The target is a sterol carrier protein from a Methanomassiliicoccales archaeon.

Target sequence: MEEKLKFPSEEWFDRYVEELNNSKEYAEAAKDWEGDFLYVITPDKNFDEEYVYYLDLYHGKVRDHYKVESRDAKQAEFMYIGKYENWRKMGEGKLDGMKAILTGKMKLKGNMTKAMRYTKAAAELTKASTRVPTLED

Starting binder: DEDERKAFNQFQRDVLKSLYKMFRRGFKQLKKQAKENGMSPEEVRKDLKEFLEIKRTIRKIVVEVIEEYANNGDDDDEFDDFDDDQ

In silico complex, binder last:
Amino acid sequence: MEEKLKFPSEEWFDRYVEELNNSKEYAEAAKDWEGDFLYVITPDKNFDEEYVYYLDLYHGKVRDHYKVESRDAKQAEFMYIGKYENWRKMGEGKLDGMKAILTGKMKLKGNMTKAMRYTKAAAELTKASTRVPTLED
Amino acid sequence: DEDERKAFNQFQRDVLKSLYKMFRRGFKQLKKQAKENGMSPEEVRKDLKEFLEIKRTIRKIVVEVIEEYANNGDDDDEFDDFDDDQ
Repeated sequence: MEEKLKFPSEEWFDRYVEELNNSKEYAEAAKDWEGDFLYVITPDKNFDEEYVYYLDLYHGKVRDHYKVESRDAKQAEFMYIGKYENWRKMGEGKLDGMKAILTGKMKLKGNMTKAMRYTKAAAELTKASTRVPTLED
Repeated sequence: DEDERKAFNQFQRDVLKSLYKMFRRGFKQLKKQAKENGMSPEEVRKDLKEFLEIKRTIRKIVVEVIEEYANNGDDDDEFDDFDDDQ
């Protein structure tokens, strides 16, 4: 039985990265991808303070990852931004990453054309989060 | 009923608006990158052809989004519009 992890937290993201780096589906779908991200969890009724996490996505693997003080403390090629509630829906398998952009629930800053090429990889980024044992709200 | 149909039509319009914004932004970025990289007309045509195929993939995802709404409705309280972004 695995311990459930608080989202967001460094422990949660350590496990998320583990799930991604062990995903053969992600490795294949993202095999040519080079581009780093800031994941930005913004406040809502259930979450008080913006949380920012850095991931260096490279050739189907995460090379580096860590919590960042603010979205201005680190530059990355992309930012993927949304309210805590929408991040939780993604981790529960109720919201896909590209569908979230199309429905206005998430925002992507960066080269949209580059991101649009990798819809299967985007789907795996979301599916990996569903495999992280997460504490209930 | 009439209220459900109005909500569905509004959802479709909002998703299509997001799609148009996404495609317009993607094309704008494609043009900017072509200029910055000094791409030849042949390279530009190749990139445009690839962009058209990407658009087909995204349209299929839009169909899925609309079908999911038609079968289950949208559980969200609010449809957030896509903010202006690059």

Nothing here is measured in a lab: every structure is computed, and every outcome is a prediction drawn from it.

The first step swaps Q29L and D80Q into the binder. Basically, the pair pushes predicted binding sharply downward, leaving no reliable pose. Binder Gln29 hydrogen bonds to the backbone of target Gly110 and Met112, which leucine's side chain cannot do. Binder Asp80 only grazes the target, so position 29 is the likelier, though unproven, cause.

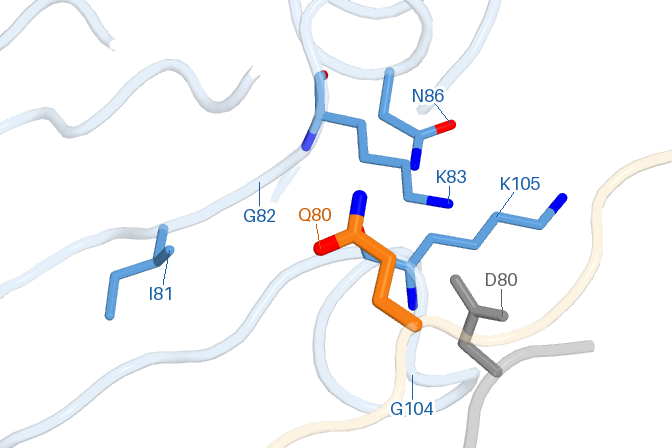
D80Q near target Lys83, Asn86 and Lys105, with the old side chain gray, the new one orange and target residues blue. Each close-up shows one of several predicted models, with close polar atoms joined by dashes; the text counts only contacts that most of the models share.

Following Q29D, I54N and D80E, the binder is expected to bind far less tightly, and its placement is uncertain. The swaps shorten the binder's hydrogen bonding side chain at 29 and make Ile54, which rests against target Met116 and Arg117, polar. Their effects cannot be separated. The starting design remains the current lead.

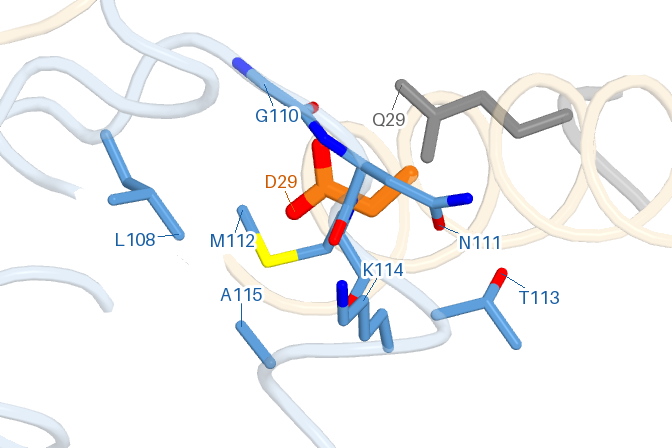
Q29D overlaid on the earlier pose, near target Gly110, Asn111 and Met112.

Here D74F with F79I lowers predicted binding steeply, and no dependable complex forms. Both sit in the binder's acidic tail, where Asp74 pairs with target Lys105 and Phe79 lies against target Thr103. Losing the charge, the ring or both may loosen the tail.

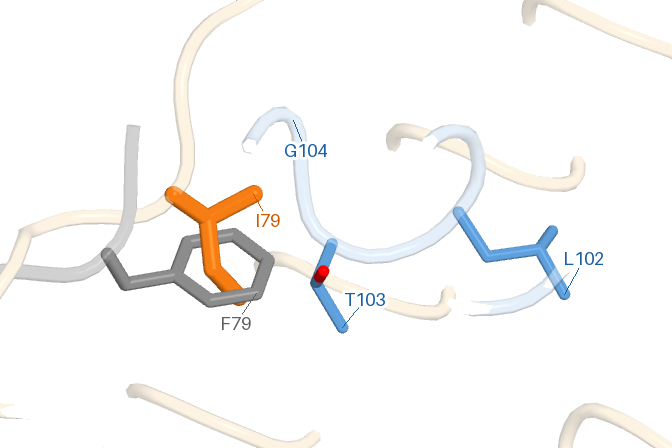
F79I beside target Leu102, Thr103 and Gly104.

The next step combines F23M, V65I and D75P. Basically, these push predicted binding upward, and they become part of the current lead. Binder Met23 keeps the contact with target Met116, while Pro75 makes no lasting contact. In the binder's second helix, Val65 reaches only target Lys99, but the larger isoleucine also meets Leu102 and Thr103, plausibly filling space better.

The tail shifts too: binder Glu78 and Asp80 gain backbone hydrogen bonds to target Lys105 and Thr103, while binder Phe11 and Asp76 lose contacts. No single swap can take the credit.

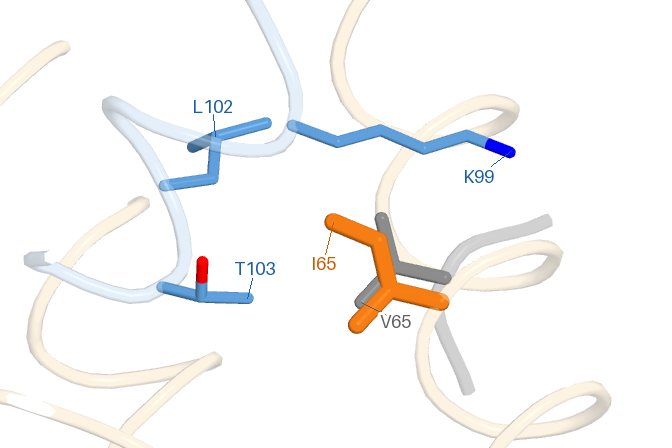
V65I beside target Lys99, Leu102 and Thr103.

Following S18Y and R25H, the binder should bind much less tightly, with no trustworthy pose predicted. In its first helix, Ser18 hydrogen bonds to the backbone of target Leu102, and Arg25 to that of target Leu108 and Gly110. Tyrosine may be too bulky, and histidine too short, to do the same.

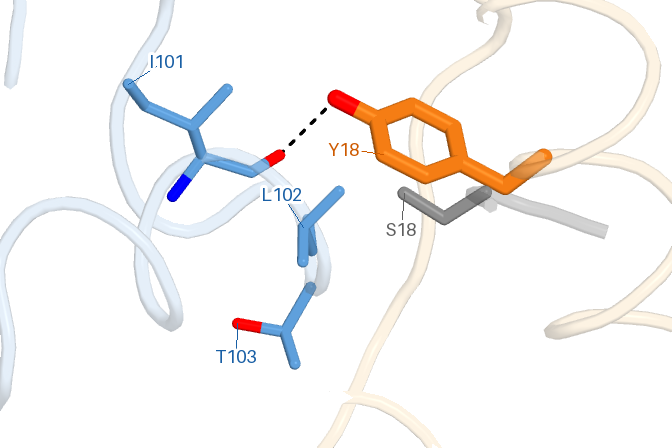
S18Y near target Ile101, Leu102 and Thr103.

Here F82Y with D83Q keeps predicted binding about steady, so the current lead stands. In that design, binder Phe82 lies against target Ile81, Gly82, Lys83 and Lys107. Tyrosine preserves this and adds a hydrogen bond to target Thr42, while binder Gln83 gives up a salt bridge to Lys107. Gain and loss may cancel.

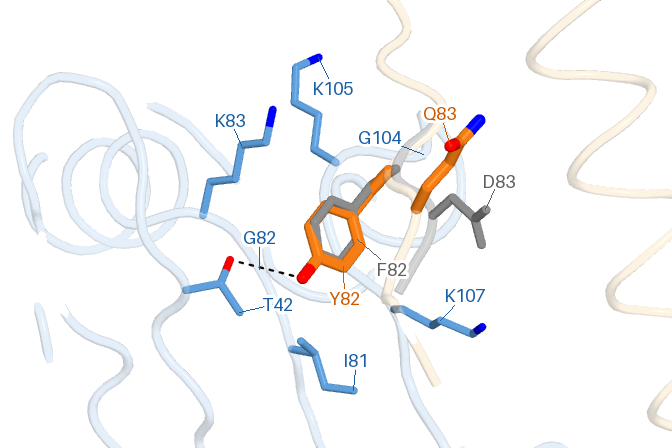
F82Y and D83Q near target Thr42, Ile81 and Lys107.

Basically, the trio M23V, E68Y and F82T pushes predicted binding far downward, and the binder finds no convincing position. It shortens the side chain facing target Met116, removes a salt bridge to target Lys99 and takes the ring from binder position 82. Any of these could contribute.

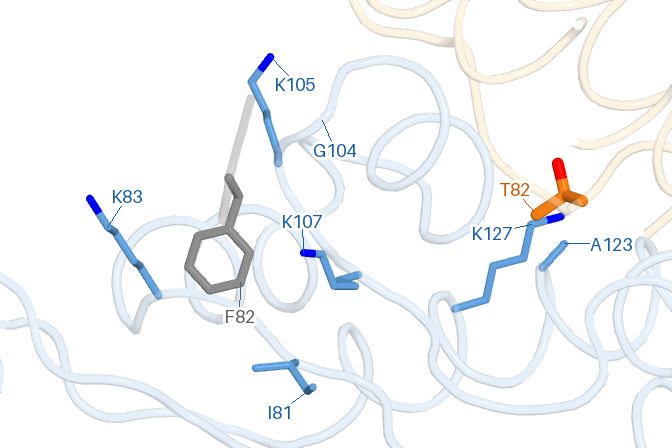
F82T overlaid on the earlier pose, near target Ile81, Lys83 and Lys107.

Following G26S and D77Q, the binder is predicted to bind about as tightly as the current lead, and neither swap is kept. Binder Ser26 retains the backbone hydrogen bond to target Thr113 and adds contact with Thr113 and Met116, so a small side chain seems to fit. Binder position 77 stays peripheral.

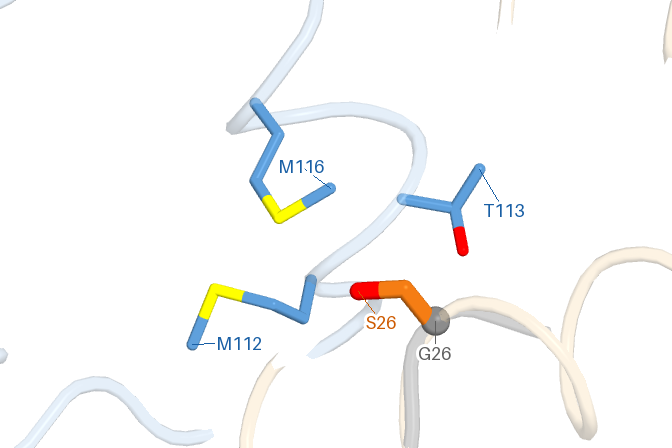
G26S beside target Met112, Thr113 and Met116.

Here D76G with F82H lowers predicted binding. Binder Asp76 only brushes the target, but His82 holds none of phenylalanine's contacts, and binder residues 78 to 80 lose contacts with target Thr103, Gly104 and Lys105. A more polar ring and a flexible glycine may together unsettle the tail.

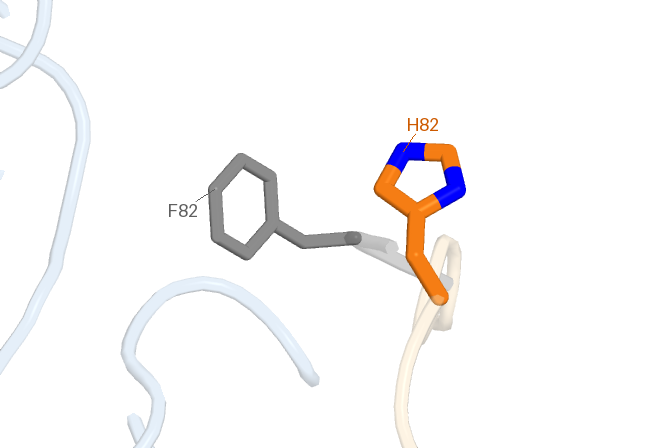
F82H, with the old binder overlaid on the new pose and no target residue close enough to draw.

Basically, E64K, E78N and Q86Y together push predicted binding steeply downward. Binder Glu64 forms a salt bridge with target Lys99; lysine loses it and brings a like charge nearby. Binder positions 78 and 80 also lose their backbone hydrogen bonds, and Tyr86 finds no partner. Charge reversal is a reasonable suspect, but it is not tested alone.

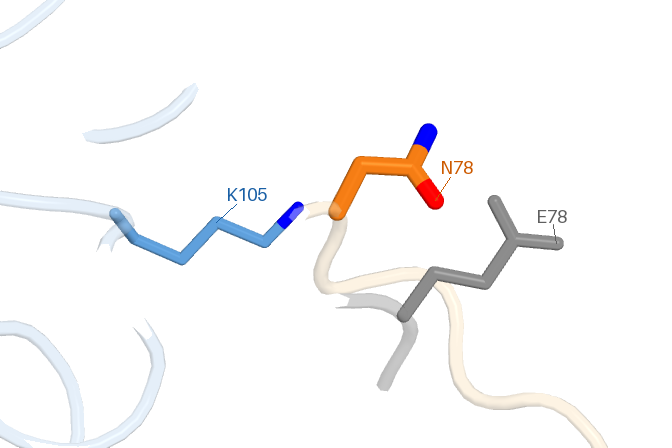
E78N near target Lys105, with the old binder overlaid on the new pose.

Following Q29D, F82N and D84E, the binder is expected to bind about as well as the current lead, which stays. Binder Asp29 still touches target Asn111 and hydrogen bonds to the Met112 backbone, and binder Phe51 gains contact with target Met116. Yet binder positions 82 and 84 disengage, losing ring packing and salt bridges to target Arg71 and Lys109. The contacts do not explain why this costs so little.

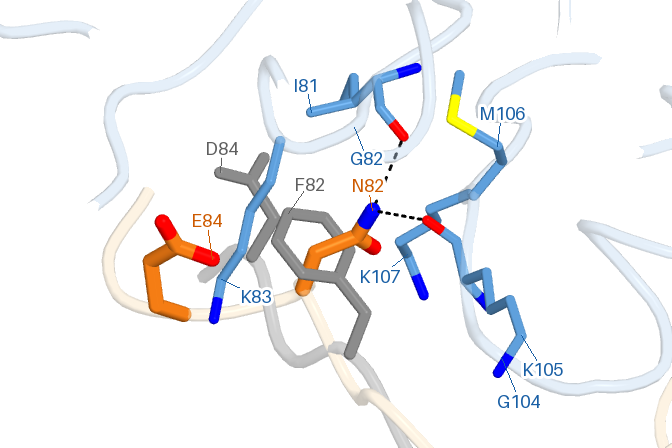
F82N and D84E near target Ile81, Lys83 and Lys107.

Here the set Q29S, D77N and D81P lowers predicted binding sharply. Binder Ser29 seems too short for the hydrogen bonds to target Gly110 and Met112. Proline may also distort the tail: binder residues 80 and 82 lose backbone bonds to target Thr103 and Gly104, although Asp84 gains a salt bridge to target Lys107.

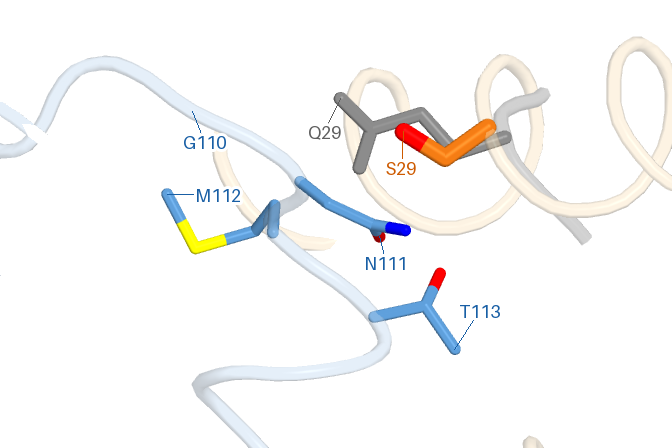
Q29S beside target Gly110, Asn111, Met112 and Thr113.

Basically, E78A with D80E pushes predicted binding upward, and both join the current lead. Binder Ala78 keeps the hydrogen bond to target Lys105, which needs only its backbone. Binder Glu80, one carbon longer than aspartate, reaches target Asn86 and keeps its backbone bond to Thr103, though not the one to Lys105. That extra reach may help.

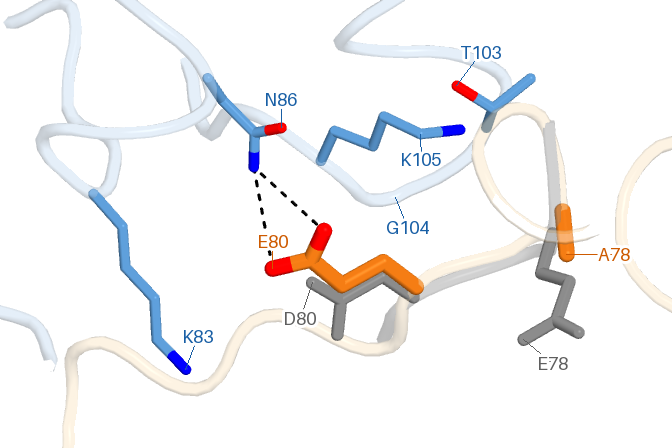
D80E and E78A near target Asn86, Thr103 and Lys105.

Following Q29D and I54N, the binder is predicted to bind more tightly, and both swaps are carried forward. Binder Asp29 keeps one backbone hydrogen bond, to target Met112, and rests against Asn111 and Thr113. Binder Asn54 still meets target Met116 and Arg117. Nearby, binder Gln33 gains a hydrogen bond to target Asn111, and binder Phe51 reaches Met116, suggesting that the helices settle differently.

These same swaps, with D80E, fare very poorly in the second step. The binder now also carries F23M, V65I, D75P and E78A, so their effect apparently depends on the surrounding sequence.

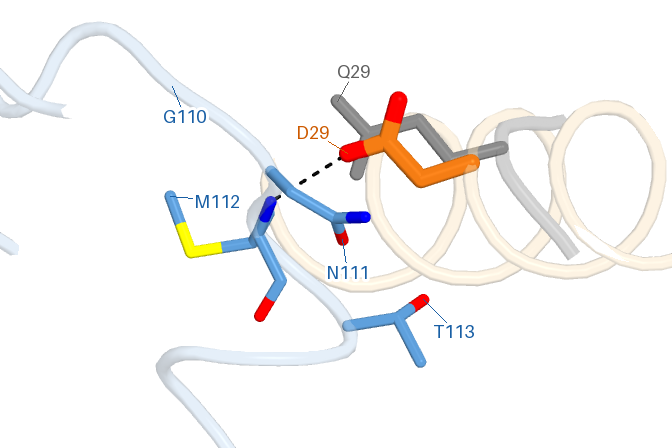
Q29D beside target Asn111, Met112 and Thr113.

Here S18E, D76I and D84E lower predicted binding drastically, leaving the pose unresolved. Glutamate at binder position 18 would crowd a charge against target Leu102, where serine donates a hydrogen bond. D84E may also disturb the salt bridges to target Arg71 and Lys109, though it appears earlier in a tolerated combination.

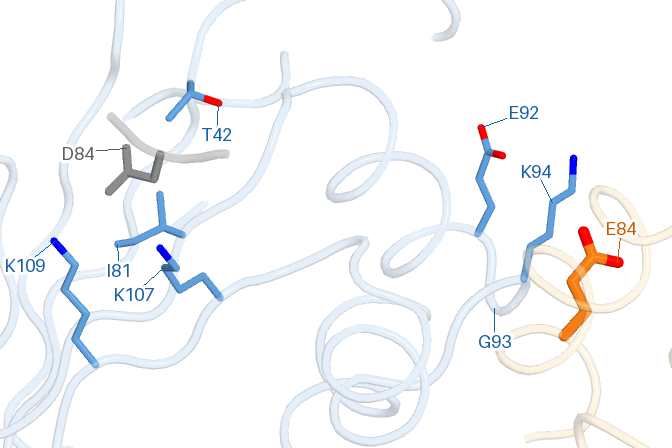
D84E overlaid on the earlier pose, near target Ile81, Lys107 and Lys109.

Basically, D29S, K55F and E80R push predicted binding far downward, with no credible docking. Serine again shortens binder position 29, and phenylalanine adds bulk near target Met116. Arginine replaces the acid that bonds to target Asn86, and might be repelled by target Lys105.

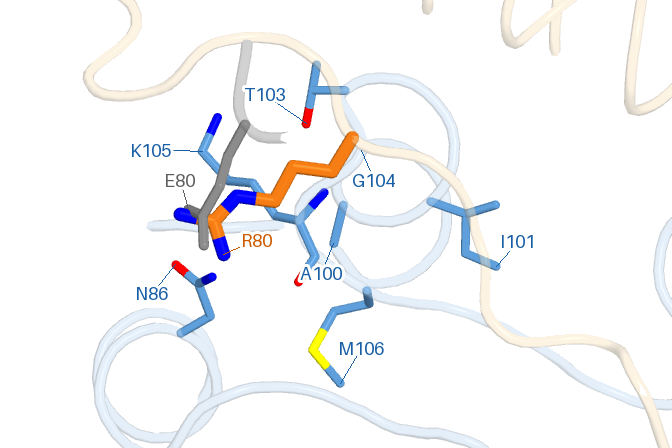
E80R overlaid on the earlier pose, near target Asn86, Thr103 and Lys105.

Following M23L, Q33L and F79G, the binder is expected to bind far more weakly, and its position is unclear. Binder Leu33 cannot make glutamine's hydrogen bond to target Asn111, and binder Gly79 has no ring to lay on target Thr103 and Gly104. Leucine may also fit target Met116 differently.

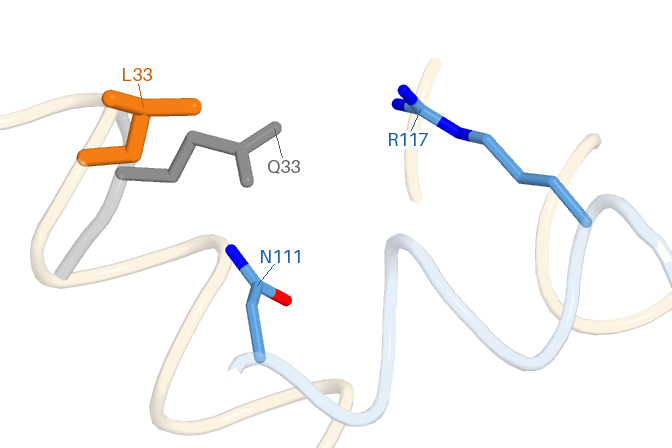
Q33L overlaid on the earlier pose, near target Asn111 and Arg117.

Here N9R with Q33D lowers predicted binding sharply. Binder position 9 stays off the interface, and Asp33 still hydrogen bonds to target Asn111. In the tail, Phe82 loses contact with target Lys105 and Asp84 loses its salt bridge to target Lys109. These modest changes hardly explain so large a drop.

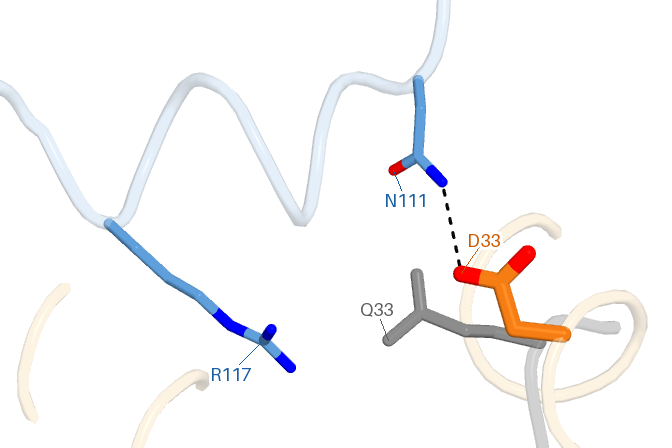
Q33D near target Asn111 and Arg117.

Basically, R25L, D76W and F79L push predicted binding steeply downward, and no reliable complex emerges. Leucine cannot reproduce binder Arg25's hydrogen bonds to target Leu108 and Gly110. The tail also loses a negative charge near target Lys89 and Lys105, along with its ring against Thr103, so the blame cannot be assigned.

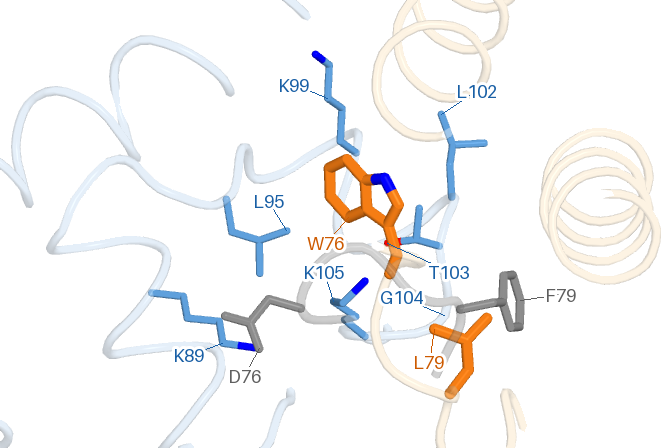
D76W and F79L overlaid on the earlier pose, near target Lys89, Thr103 and Lys105.

The best design overall comes from the fourteenth step and carries F23M, Q29D, I54N, V65I, D75P, E78A and D80E. It is predicted to bind far better than the start, with a confidently modelled interface.

Final binder: DEDERKAFNQFQRDVLKSLYKMMRRGFKDLKKQAKENGMSPEEVRKDLKEFLENKRTIRKIVVEIIEEYANNGDPDDAFEDFDDDQ

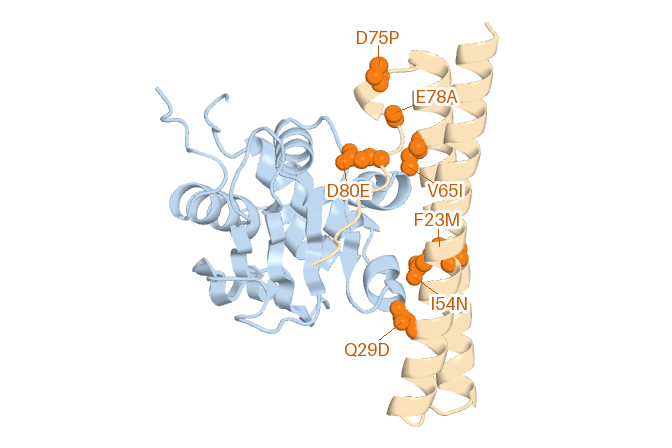
The whole final complex, with the target pale blue, the binder pale orange and changed side chains as orange spheres.

The predictions favor a hydrophobic center, with binder Met22, Met23, Phe51, Ile58, Ile61, Val62 and Ile65 covering target Met98, Ile101, Leu102, Met112 and Met116. Around it they favor polar side chains of suitable length: binder Ser18, Arg25 and Asp29 for the target's backbone, Gln33 for target Asn111, and Asn54 beside target Met116 and Arg117. Acids complement the target's positive charges, with binder Asp47 and Glu50 at Arg117, and binder Glu64 and Glu68 at Lys99.

In the tail, the favored arrangement has a ring at 79, glutamate at 80 and backbone hydrogen bonds along target Thr103 to Lys105. Binder Phe82 and Asp84 add contacts but can be replaced in some combinations. The predictions argue against large residues at binder position 18, replacing Arg25 or Phe79, serine or leucine at 29, and positive charges facing the target's lysines. Each of these warnings comes from swaps made in groups, so it marks a risk without isolating a cause.